# Side-chain swaps in a minibinder against RPAC2

Our target is DNA-directed RNA polymerases I and III subunit RPAC2, from Drosophila melanogaster.

Target sequence: MGALAELAGDEKNGEGSRTFVFTNEGHTLGNALKTIIARYPEVDFCGYTIPHPTEQKLHFRIQSRRDRAIDILKRGLEDLEGLCDHTIVTFEKEMAEFNAMKVEN

Starting binder: SEEEYARRLADTVRENYSGARALNSAEFYQVVLNAVRAWAAAPESDRDEVRRQLRRDLIEFLASQ

This is the structural model for those sequences.
């Protein structure tokens, strides 16, 4: 897992608005996380940029008037991971049943 | 059938994960169906790769929404 940091000077914007820096991440994480977070009712703005593509750093911006941006980010990462993990666990259960039927037939 | 297992899996995930209900259901079903087909075709030694490919495909699917 690459490092997660807040952009320098961002503390002036209040807790509801932050830009986070992910190391060794790009458009795939940026778009996937945006898909999850942008749908939250407490989120006013969510987007990302890759300011220097050669540095492999993702700048991910969250703005909310109701909640802390860091808490929204944490929830978004948990929900992304949870969707993937739940799908994979369910997939493995179904494939165990699928394999059992093939062997018995 | 592979389609039956893929449909059941896709429905289960969407029912149990509220964030998933807003996602394109046909595209999600296709991602799942591709994984079921890959599982059915793979020798047992390759099934960890099927799981890893499914995770990659899920993330790319979310990125495309």

Every structure and binding effect here is computed rather than measured.

1. We begin with W39V and R51Y in the starting binder, our current lead. W39, on helix 3, rests against target F91 and M95, while R51, on helix 4, touches target I88 and forms a salt bridge with E92. The pair is predicted to hurt binding. Valine reaches only F91, and tyrosine lies against I88, F91 and E92 without the bridge. Losing either the large ring or the charge could be responsible.

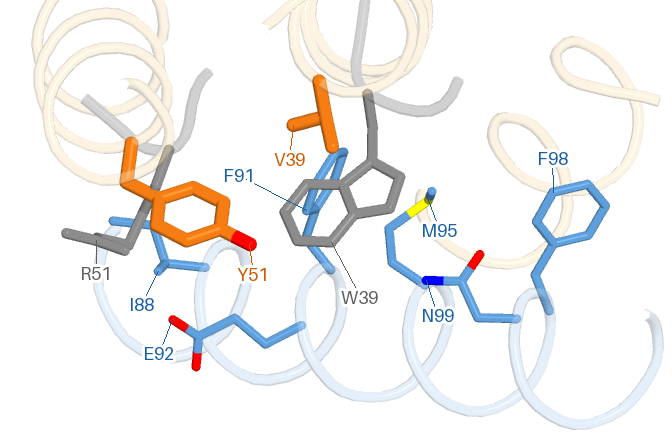
R51Y and W39V near target I88, F91, E92 and M95, with old side chains gray, new ones orange and target residues blue. Each close-up shows one of several predicted models, with close polar atoms joined by dashes; the text counts only contacts that most of the models share.

2. Next come V13Y and Y17R. V13, on helix 1, touches target H86 and T87. Y17, in the following loop, meets target G82, L83 and H86 and hydrogen-bonds to the L83 backbone. The prediction flags a large affinity loss. The binder cannot be placed reliably, so there are no contacts to explain why.

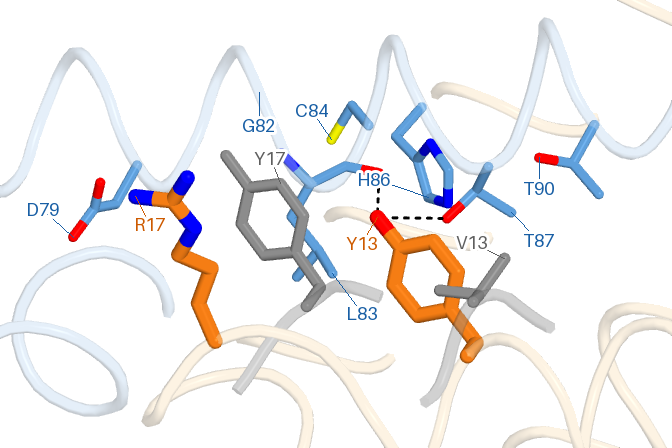
V13Y and Y17R near target G82, L83, H86 and T87.

3. V36W and W39I change two helix 3 residues that both lie against target F91 and M95. Modelled binding is severely impaired, and no dependable bound arrangement emerges. Perhaps tryptophan cannot simply move one turn along the helix, but that is a guess.

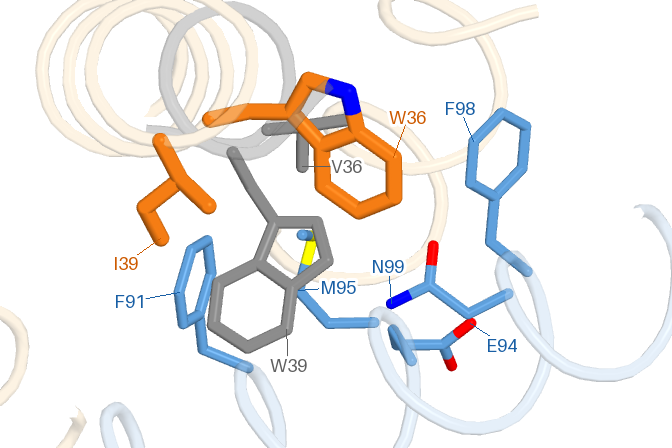
V36W and W39I near target F91, M95 and F98.

4. Now take L9I and Y17H. L9, on helix 1, contacts target T90, F91 and E94, and Y17 sits against target G82, L83 and H86. Per the model, binding moves sharply upward, making this the current lead. Isoleucine keeps leucine's partners, while histidine keeps L83 and its backbone hydrogen bond but releases G82 and H86. A smaller ring or different branching may fit more comfortably, though the contacts don't explain so large a gain.

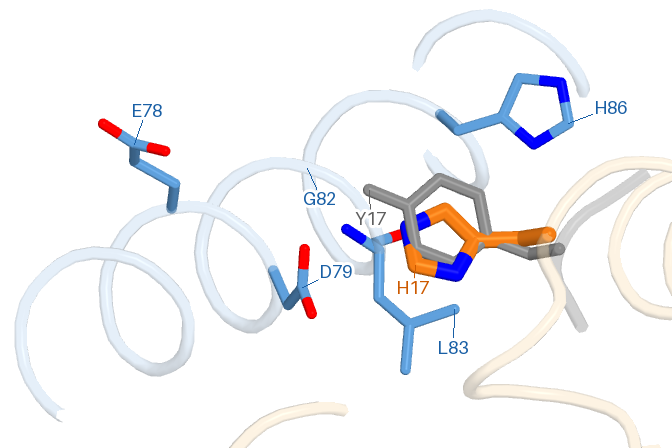
Y17H near target G82, L83 and H86.

5. Let's talk about Y5A and I9V, both on helix 1. Y5 spreads over target E94, M95, E97 and F98, and I9 meets target T90, F91 and E94. Predicted binding hardly changes, so the lead stays. Alanine retains only E94, while valine keeps all of isoleucine's partners. The tyrosine ring apparently contributes less than its footprint suggests.

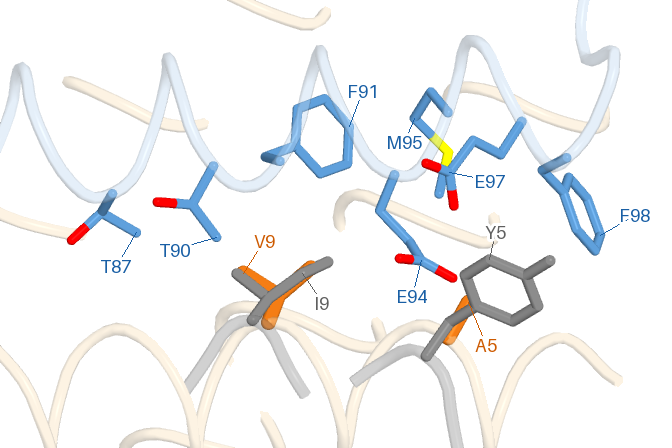
I9V and Y5A near target T90, F91, E94 and F98.

6. This design pairs F28Q with L62I. F28, on helix 3, touches target T87. L62, on helix 4, nestles against target A32 and L83, its backbone hydrogen-bonded to T35. The flag here is for a large predicted loss of affinity. Glutamine only grazes T87, while isoleucine keeps the old contacts and adds packing against target T35, I36 and L80. More contacts need not mean a better fit: branching near the backbone may be awkward here, or losing phenylalanine may loosen the binder's own packing.

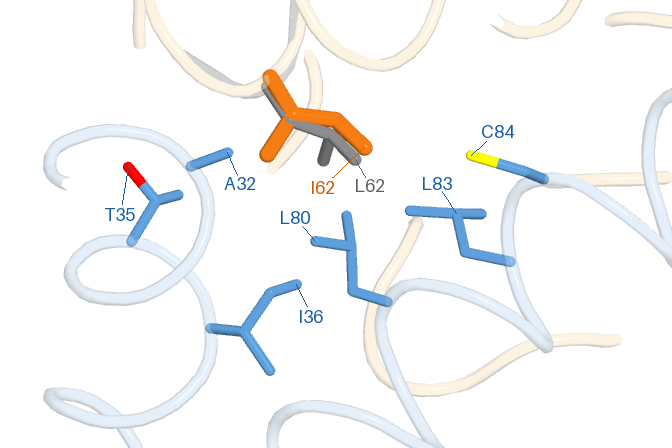
L62I near target A32, T35, I36, L80 and L83.

7. Consider A20L with R51K. A20, on helix 2, scarcely reaches target L83, and R51 touches target I88 and pairs with E92. Computed binding is improved, and both swaps join the current lead. Leucine reaches target I36, while lysine keeps the E92 salt bridge and leans on target F91. Added hydrophobic contact with the charge preserved is a plausible reason, although we can't separate the swaps.

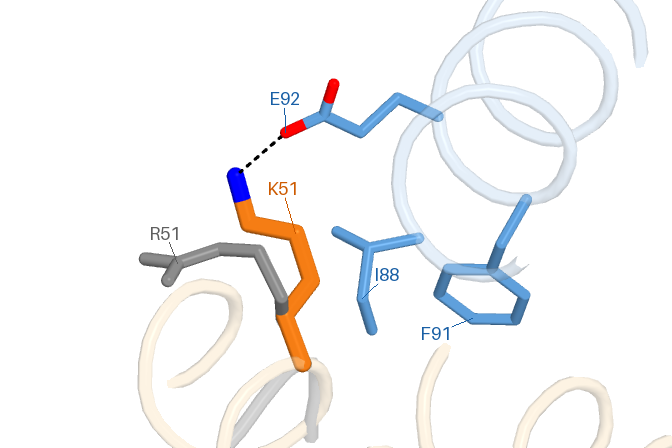
R51K near target I88, F91 and E92.

8. On to Y5W and Q65E. Y5 covers target E94, M95, E97 and F98, and Q65, at the binder's tip, just brushes target T35. In the model, binding moves neither up nor down to speak of, and we keep the lead. Tryptophan extends to target M101, and glutamate stays at the margin. With alanine also tolerated, size at position 5 seems to matter little.

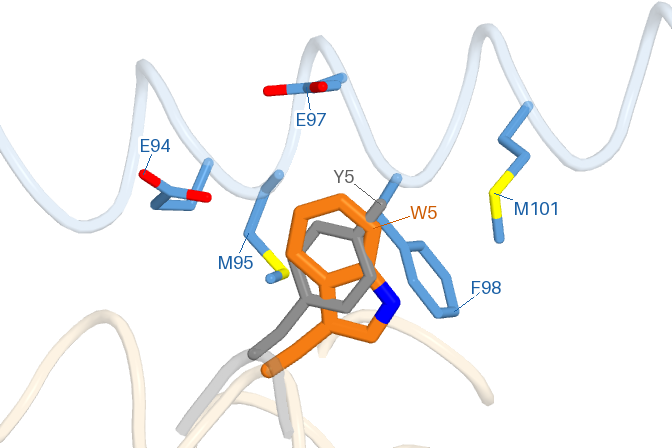
Y5W near target E94, M95, E97, F98 and M101.

9. Let's look at Y5N and L62F. Y5 lies on that same patch, and L62 sits against target A32 and L83. These swaps are expected to hurt binding. Asparagine holds only target E94 and M95, while phenylalanine keeps leucine's contacts and adds target L80. Since position 5 has accepted both small and large residues, I suspect the bulky ring at 62, though asparagine's poor helix propensity could contribute.

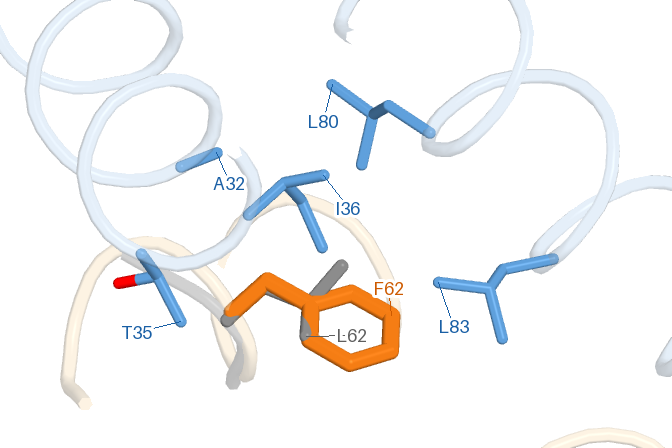
L62F near target A32, L80 and L83.

10. Here we have R21D and E60D. R21, on helix 2, puts its positive charge near target R39, and E60, on helix 4, hydrogen-bonds to target T28. The prediction flags essentially no change in affinity, so neither swap is kept. D21 turns repulsion into a salt bridge with R39, but the shorter D60 loses the bond to T28. The effects may cancel, or both may be small.

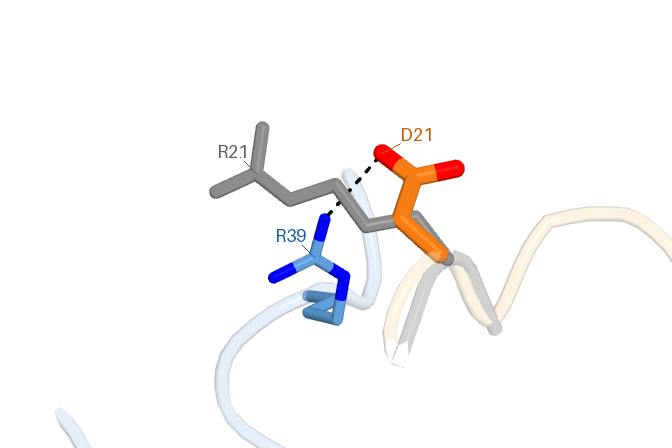
R21D beside target R39.

11. R47Y and L54F both sit on helix 4. R47 hardly reaches target N99, and L54 presses on target I88 and F91. Predicted binding is preserved, and the lead stands. Tyrosine hydrogen-bonds to N99 and phenylalanine adds target T87, but binder V50 loses touch with F91. The larger ring may gain contact at its neighbour's expense.

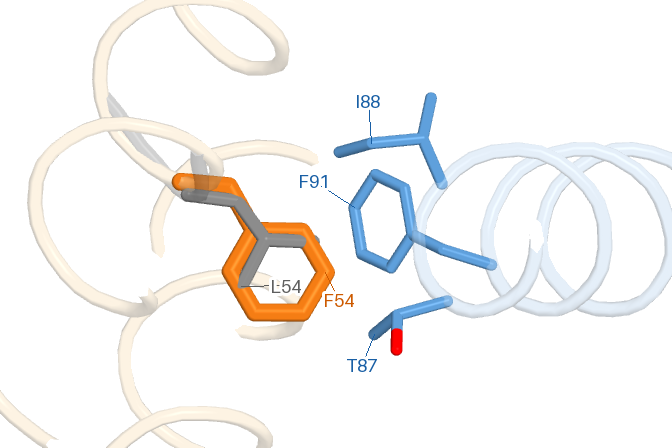
L54F near target T87, I88 and F91.

12. Now for R55W and L62K. R55, on helix 4, lies against target C84 and I88 and forms a salt bridge with D85, while L62 meets target A32 and L83. Per the model, binding moves steeply downward. Tryptophan keeps the packing but loses the bridge. K62 loses the backbone hydrogen bond to target T35 and sits among target A32, I36, L80 and L83. Placing a charge in such oily surroundings is probably the greater cost.

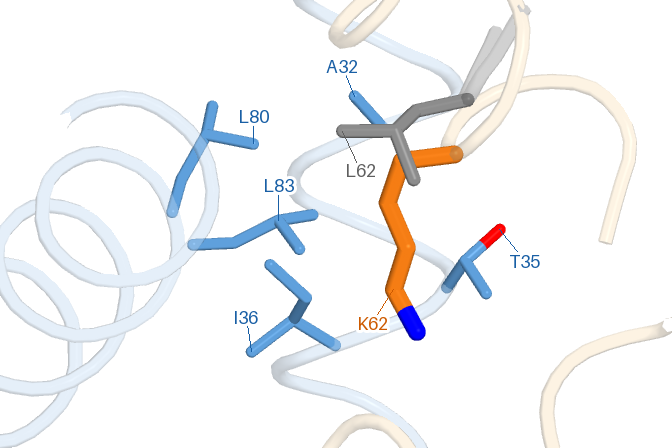
L62K near target A32, T35, I36, L80 and L83.

13. Let's turn to V36F and V50F. V36 touches target F91 and M95, and V50, on helix 4, also touches F91. Computed binding stays about level, so the lead is unchanged. Binder F36 extends to target F98, whereas F50 makes no lasting contact with the target. Position 36 can apparently hold a ring, at least with binder W39 still in place.

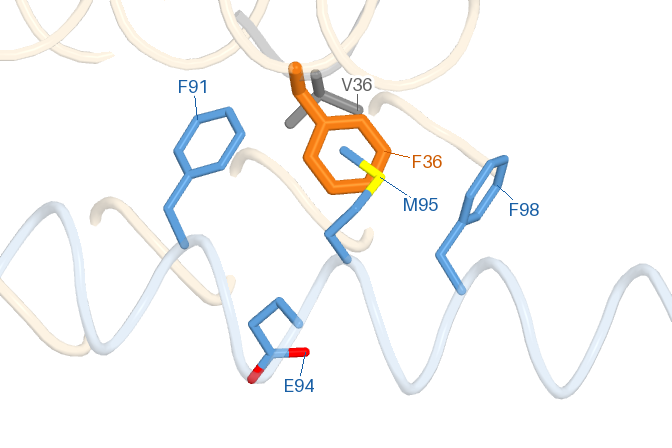
V36F near target F91, M95 and F98.

14. This design combines W39L and R55F. In the current lead, W39 contacts target F91, M95 and N99 and hydrogen-bonds to N99, while R55 meets target C84, I88 and D85. The flag is for a predicted affinity loss. Leucine keeps F91 and M95, and phenylalanine keeps C84 and I88, but the hydrogen bond and the D85 salt bridge disappear. Designs 1 and 3 also suffer without W39, which points toward the tryptophan without isolating it.

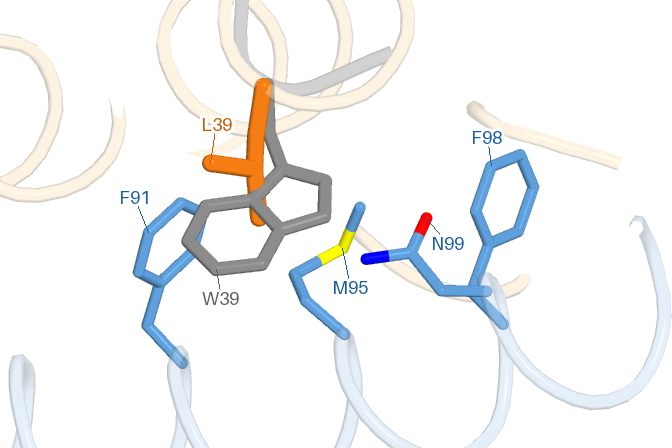
W39L near target F91, M95 and N99.

15. Take G19I with R47Y. G19, on helix 2, offers a backbone hydrogen bond to target R39, and R47 only skims target N99. Modelled binding is improved, and this becomes the current lead. Isoleucine trades that bond for packing against target I36 and R39, and tyrosine again hydrogen-bonds to N99. Because design 11 carries R47Y with no net gain, the new hydrophobic side chain at 19 is the likelier contributor, unless L54F masks a benefit there.

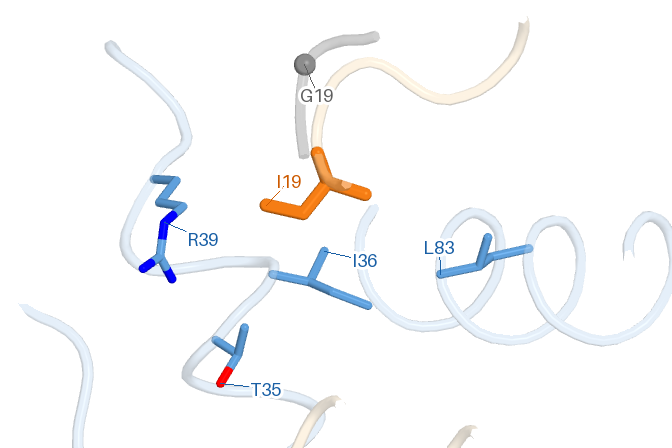
G19I near target T35, I36, R39 and L83.

16. Next are R55Y and E60F. R55 touches target C84 and pairs with D85, and E60 hydrogen-bonds to target T28. According to the model, binding makes no real move either way, and we keep the lead. Tyrosine lies on target C84 and I88, and phenylalanine on T28. Packing may compensate for the lost polar interactions, which suggests the missing D85 bridge isn't the main trouble in designs 12 and 14.

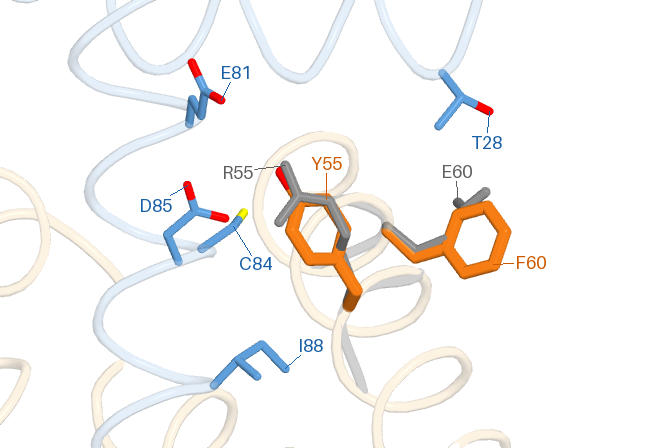
R55Y and E60F near target T28, C84, D85 and I88.

17. Let's talk about N16F and L58W. N16, on helix 1, touches target H86, and L58, on helix 4, fits against target C84 and T87. They are predicted to hurt binding badly. The binder's placement becomes uncertain, so contacts can't tell us why. Tryptophan may be too large for leucine's space, but either swap could be responsible.

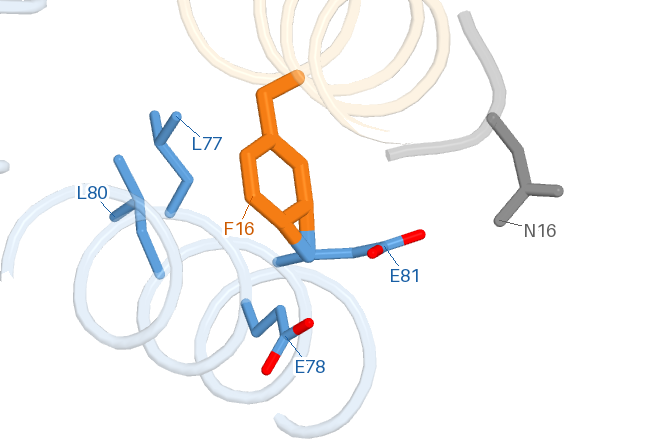
N16F, with the old binder overlaid on the new pose, near target L77, E78, L80 and E81.

18. Consider A22P and K51D. A22, on helix 2, is just within reach of target R39, while K51 leans on target F91 and forms a salt bridge with E92. The prediction flags an affinity loss. Proline rests against R39, and aspartate touches target I88 and E92, bringing negative charges together. Repulsion is a likely cause, though proline may also disturb its helix.

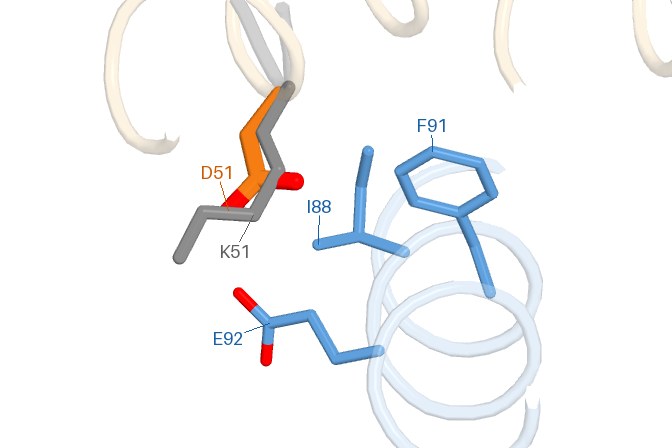
K51D near target I88, F91 and E92.

The best overall is design 15, which carries L9I, Y17H, G19I, A20L, R47Y and R51K and is predicted to bind far better than the start.

Its sequence: SEEEYARRIADTVRENHSILRALNSAEFYQVVLNAVRAWAAAPESDYDEVKRQLRRDLIEFLASQ

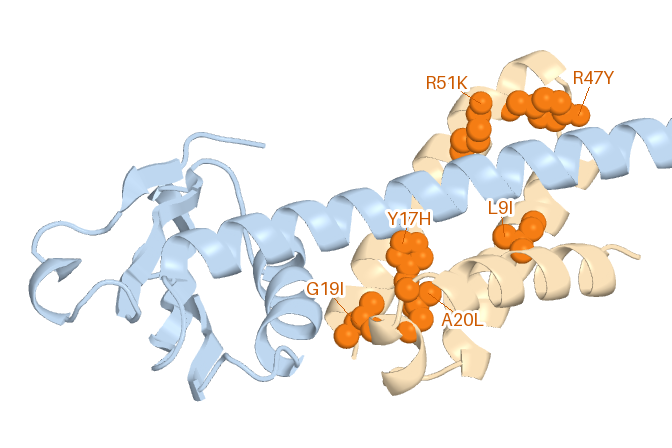
The final complex, with the target pale blue, the binder pale orange and side chains that differ from the start as orange spheres.

So what does this target want? Swaps come in pairs here, so each preference is an inference. The predictions favor hydrophobic cover over target F91 and its neighbours, supplied by binder I9, V36, W39 and L54, with the tryptophan retained. They favor aliphatic side chains at binder 19, 20 and 62, facing target A32, I36 and L83, with leucine the best tried at 62. Around these patches, the favored binder has histidine at 17 beside target L83 and H86, tyrosine at 47 bonding to target N99, and a positive charge at 51 opposite target E92.

Binder positions 5, 55 and 60 look more forgiving. The predictions argue against shrinking W39, putting a charge or ring at 62, or placing an acid at 51. They also suggest caution with large aromatics at 13, 16 and 58, arginine at 17, and a polar replacement for binder F28.